A binder for this site on Cryptosporidium diamine acetyltransferase faced a mixed chemical problem: an exposed nonpolar patch lay among acidic and basic side chains, and covering it meant approaching both kinds of charge. The starting design was a helical minibinder of 84 residues that met the site with its second and third helices. All structures and binding effects here were computed, so they are plausible estimates and not measurements.

Target sequence: MISSFEVRKATIDDYFELRNLICDVTRCTETLSREQAEERFRYNTYHPYCLVDTENGRIVGYAGFYIIPHLGRKNDSRIEHVIISKEYRNRGLGRLLCKQIIEDAKNKFNCGRIDLTVESHIAKKLYSSLEFEKVNTEVMRNSFLDLTPKSD

Starting binder sequence: SQEEKNRKILKKLVEEFREAMKKIAKEEGMENNPKVKKQIEIMYDFFKGIAKKNVKDVKKVKRKFELMLEIFLKRVQQIKKELQ

This is the structural model for those sequences.
Amino acid sequence: MISSFEVRKATIDDYFELRNLICDVTRCTETLSREQAEERFRYNTYHPYCLVDTENGRIVGYAGFYIIPHLGRKNDSRIEHVIISKEYRNRGLGRLLCKQIIEDAKNKFNCGRIDLTVESHIAKKLYSSLEFEKVNTEVMRNSFLDLTPKSD
Amino acid sequence: SQEEKNRKILKKLVEEFREAMKKIAKEEGMENNPKVKKQIEIMYDFFKGIAKKNVKDVKKVKRKFELMLEIFLKRVQQIKKELQ
């Protein structure tokens, strides 16, 4: 079962498949031009990963990995938007994807830690199994988005 | 050469992709919608880039062709729903 899946770094050629996954679970308001997408993929701190079903070549999972430079210790890092396609959920694939990213954070990118935000108890159990622990900090947000509905 | 043959195949495929998107838009009654027109142009430009970068792997480009048309249809239907 797991041997049918591969975790790899995403490339610009994967953009529309990744967008399709991302926009099923987060709010998306635009389609990036190729130039805009290329710019995002060139951010040194952004490392998108995808999970591929090797039997059909389809991308069935995504997670964003982000390096946060630190000027006095090993870099921090973060995972965002761990997404598995609905038809592939509950098969241990989120764990497979995250485990590879954690390995890379530690051994390829030499980061000192890896963080994430979790909202559900079910996801909390997954991440505890991957050695994540609760930290006593809060997230605060200053939104620059105009969320007013389009005028009638 | 094989590369020259591939470039001919891919050049034709790029234009077929654009025409396929236009056909889908027409069948969905959305061919004049500004968002759909913009989506066609963005995805056409993207697919041209994919074809240019993958001249040695026509099979990959053909798979992207099919996947991107599926995604385009889904997007057109989403835009259509937003008008309701």

## Trial 1: K74T

The K74T swap in binder helix 3 had a neutral predicted influence on binding and was not kept. Lysine had made a hydrogen bond to target N20 and a salt bridge with target D24, whereas the shorter threonine held no lasting contact. Those polar links apparently added little net benefit.

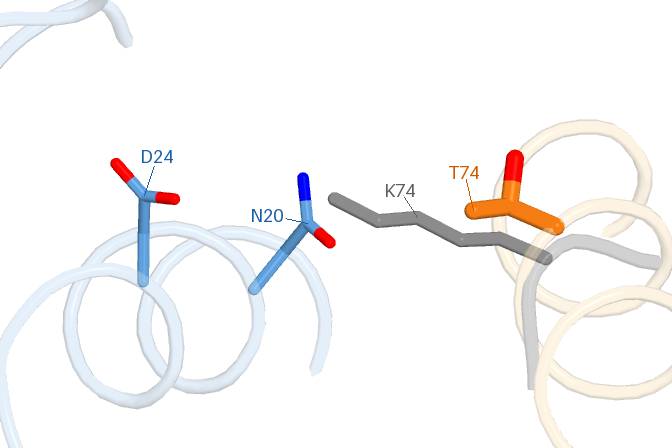
K74T beside target N20 and D24, with the old side chain gray, the new one orange and target residues blue. In every panel, a dashed line is a polar contact in that particular model; the text goes by what most predictions agree on, which may be fewer bonds.

## Trial 2: F46Q

The binder with F46Q was predicted to be far weaker than the starting design and was dropped. From helix 2, F46 had nestled among target I12, Y15, F16, S33, R34 and A37, with a backbone hydrogen bond to R34. The glutamine variant could not be placed reliably, suggesting that a flexible, polar amide could not replace the ring in this largely nonpolar pocket.

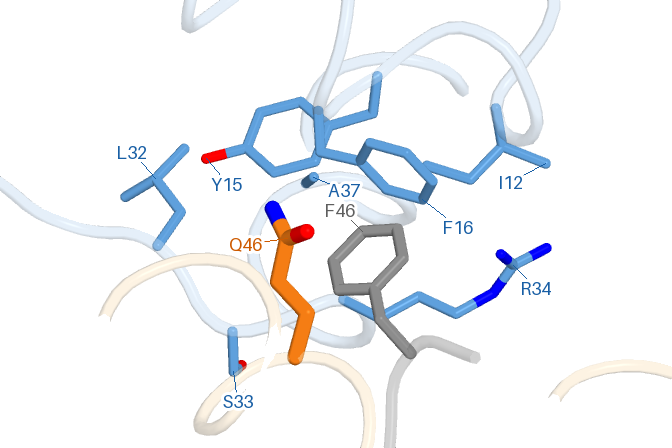
F46Q among target I12, Y15, F16, R34 and A37.

## Trial 3: M43F

For M43F, computed binding was steady, and methionine stayed. Both side chains rested against target F16 from helix 2, so an aromatic ring seemed to offer nothing beyond the existing nonpolar contact.

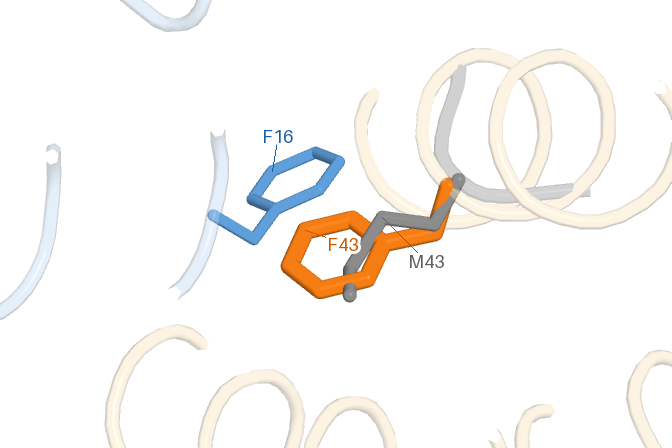
M43F next to target F16.

## Trial 4: D45S

With D45S, binding was expected to stay level, and the swap was set aside. Aspartate and serine alike only grazed target R34 from helix 2, which suggested a peripheral position. Elsewhere, binder L67 lost its contact with target E17 at no evident cost.

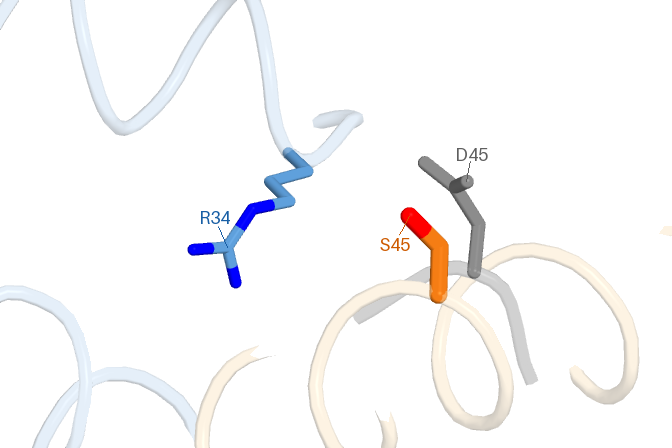
D45S near target R34.

## Trial 5: Q39F

Q39F in helix 2 was modelled as neutral for binding and was not adopted. Phenylalanine gave up the hydrogen bond to target T31 but lay against both T31 and target F16. Binder L67 and K74 also lost their contacts, so gains and losses may have cancelled.

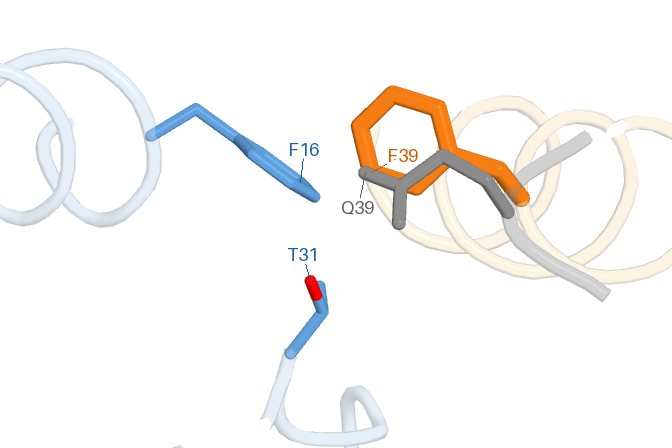
Q39F with target F16 and T31.

## Trial 6: K64H

The K64H binder was a comparable predicted hit to the starting design, which remained in place. From helix 3, lysine had formed salt bridges with target D14 and E17 and a hydrogen bond to the backbone of target D13. Histidine retained only the packing against D13. Exposed ion pairs compete with water, which might explain why losing them mattered so little.

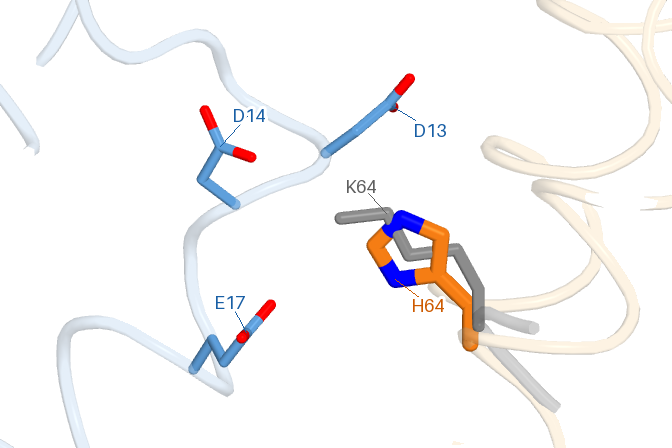
K64H beside target D13, D14 and E17.

## Trial 7: L67K

For L67K, predicted binding held steady, so leucine was retained. Either residue leaned on target E17 from helix 3, but lysine also brought a positive charge near target R58. Any attraction to the acid may have been offset by that repulsion.

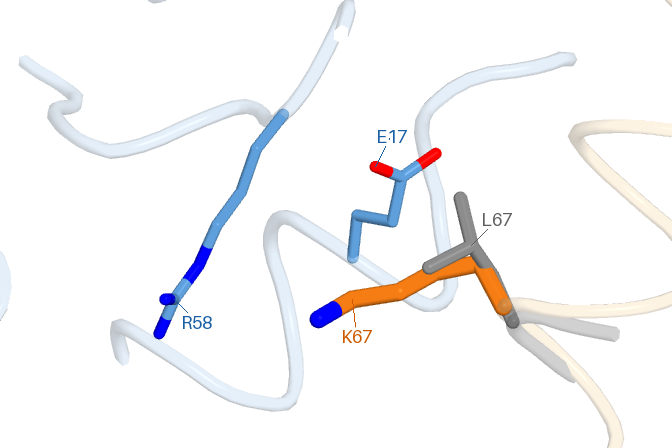
L67K with target E17 and R58.

## Trial 8: R75M

Once R75M was introduced, binding was expected to increase, and this variant became the best design so far. Arginine in helix 3 had held its positive charge close to target R19. Methionine only brushed target R19 and T31, so the gain probably owed more to relief of repulsion than to new packing.

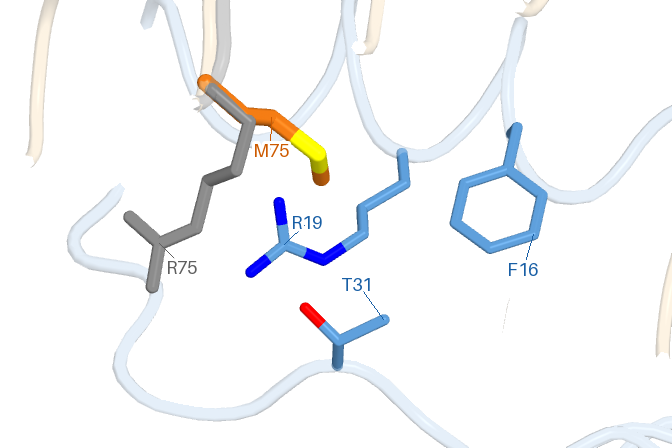
R75M near target F16, R19 and T31.

## Trial 9: M43K

M43K was predicted to disfavor binding relative to the R75M design and was discarded. Lysine still lay against target F16, but holding a charge beside a nonpolar surface probably cost it some hydration. That reading fitted the earlier tolerance of phenylalanine here. Binder K64 also came near the like charge of target R8, which may have contributed.

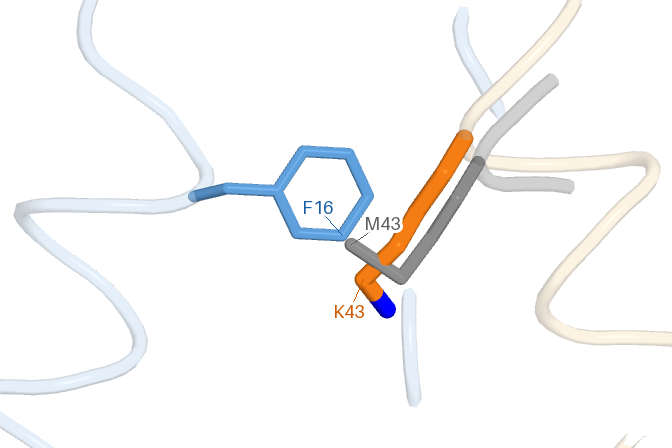
M43K next to target F16.

## Trial 10: Q39K

The binder with Q39K was a stronger predicted hit than the best design so far, and the swap was carried forward with R75M. Lysine preserved the hydrogen bond to target T31 while losing glutamine's packing against it. These contacts did not explain the gain, although an added positive charge might have suited acidic groups on the target.

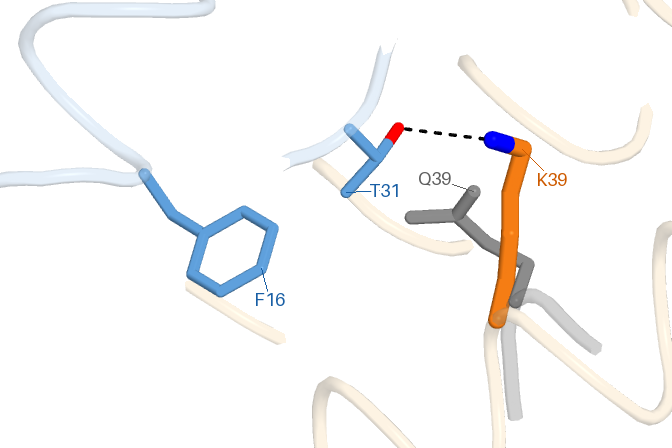
Q39K with target F16 and T31.

## Trial 11: M75H

For M75H, computed binding was lower, and methionine stayed. In the best design so far, M75 had made light contact with target F16, R19 and T31, while histidine only skimmed R19. Since histidine is usually uncharged, avoiding a positive charge seemed to be only part of the story, and methionine's flexible, nonpolar reach probably helped too.

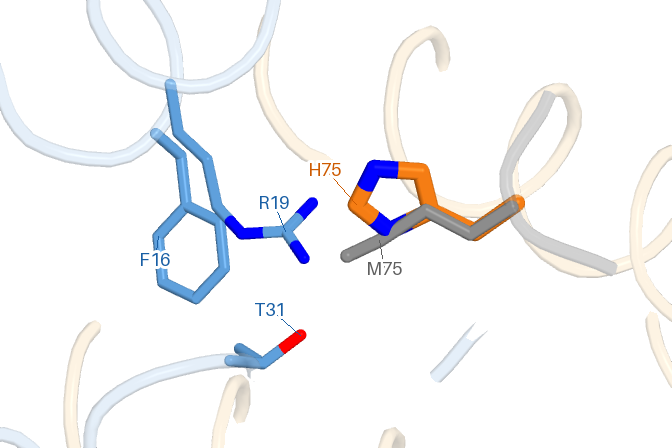
M75H near target F16, R19 and T31.

## Trial 12: N54E

With N54E, binding was expected to fall sharply, and the swap was rejected. From the loop between binder helices 2 and 3, asparagine had hydrogen-bonded to target D13. Glutamate instead set one negative charge beside another. Binder K60 lost its salt bridge to D13, binder K64 its packing on D13, and binder F46 its contact with target A37. The repulsion appeared to disturb the wider interface, and a new contact between binder I42 and target F16 did not compensate.

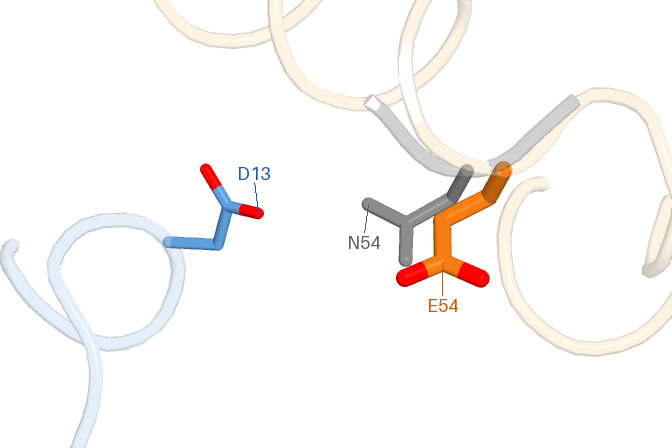
N54E beside target D13.

## Trial 13: R63K

R63K in helix 3 had a neutral modelled effect on binding and was not kept. Arginine's contact with target G57 gave way to a hydrogen bond from lysine to the backbone of target N56, and binder K35 came to rest against target D152. With the charge conserved, the two arrangements seemed interchangeable.

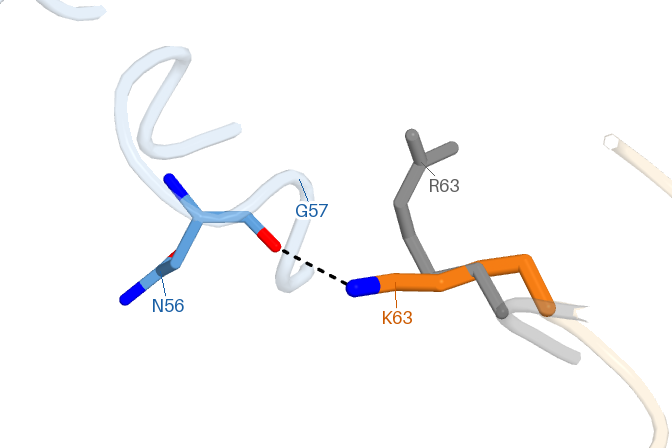
R63K near target N56 and G57.

## Trial 14: K53D

The K53D binder was predicted to be stronger than the best design so far, so the swap joined Q39K/R75M. Lysine in helix 2 had lain against target D13 and formed a salt bridge with it. Aspartate paired with target R34 instead, although its charge remained close to D13. The new pairing presumably outweighed both the lost bridge and the repulsion, perhaps because binder N54 and K60 already served D13.

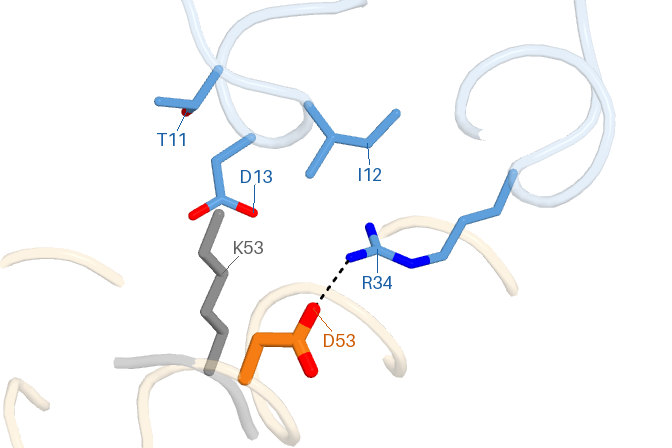
K53D with target T11, I12, D13 and R34.

## Trial 15: F46R

For F46R, predicted binding was far lower, and phenylalanine was retained. Its ring had filled the pocket around target I12, Y15, F16 and A37, whereas the arginine variant had no dependable bound arrangement. Together with F46Q, this suggested that the pocket needed nonpolar bulk. A positive charge beside target R34 may have been a further burden.

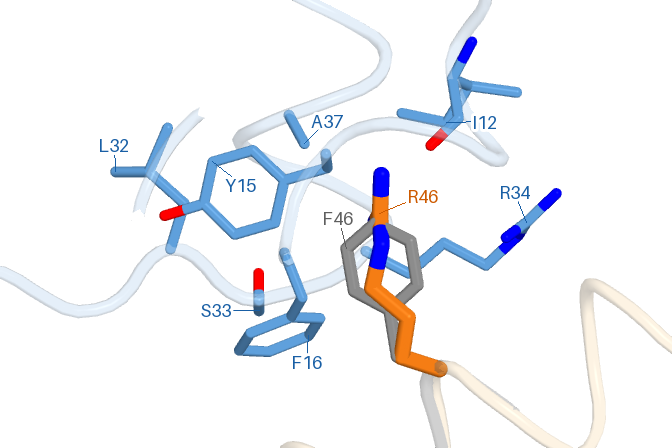
F46R laid onto the earlier design's pose, among target I12, Y15, F16, R34 and A37.

## Trial 16: I71Y

With I71Y, binding was expected to remain level with the best design so far, and the swap was left out. Isoleucine in helix 3 had contacted target F16, E17 and N20. Tyrosine kept F16 and N20 but traded E17 for target R19, with which it also made a hydrogen bond. Binder M75 lost contact with F16 and R19, and binder R63 approached the like charge of target R58, possibly cancelling any benefit.

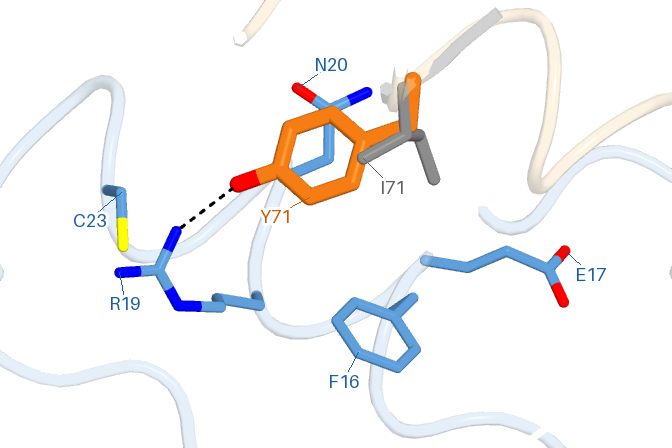
I71Y among target F16, E17, R19, N20 and C23.

## The resulting design

The best design overall was Q39K/K53D/R75M. It was predicted to bind far better than the start, with a confidently modelled interface. In that model, binder K39 also formed a salt bridge with target D152, a possible reason for its benefit despite the nearby positive charge of target R19.

Final binder sequence: SQEEKNRKILKKLVEEFREAMKKIAKEEGMENNPKVKKKIEIMYDFFKGIAKDNVKDVKKVKRKFELMLEIFLKMVQQIKKELQ

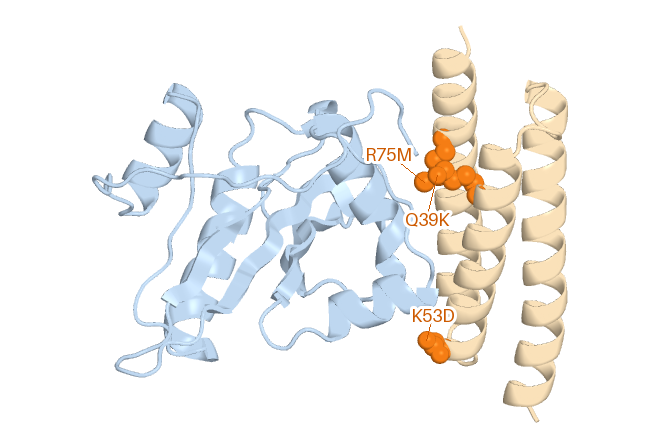
The whole final complex, with the target pale blue, the binder pale orange and the Q39K/K53D/R75M side chains as orange spheres.

## What the target wanted

The predictions favored a nonpolar core built on binder F46, seated among target I12, Y15, F16 and A37. Beside it, binder M43, M68 and I71 covered target F16, with phenylalanine tolerated at 43 and tyrosine at 71. Methionine was preferred at binder position 75, next to target R19.

Around that core, they favored a neutral hydrogen-bonding asparagine at binder position 54 for target D13, an aspartate at 53 for target R34, and a lysine at 39 for target T31 and D152. Binder positions 45, 63, 64, 67 and 74 each tolerated the one swap tried, even where salt bridges were lost.

The predictions argued most strongly against a polar or charged residue at binder position 46 and an acid at 54, and also against lysine at 43 and arginine or histidine at 75.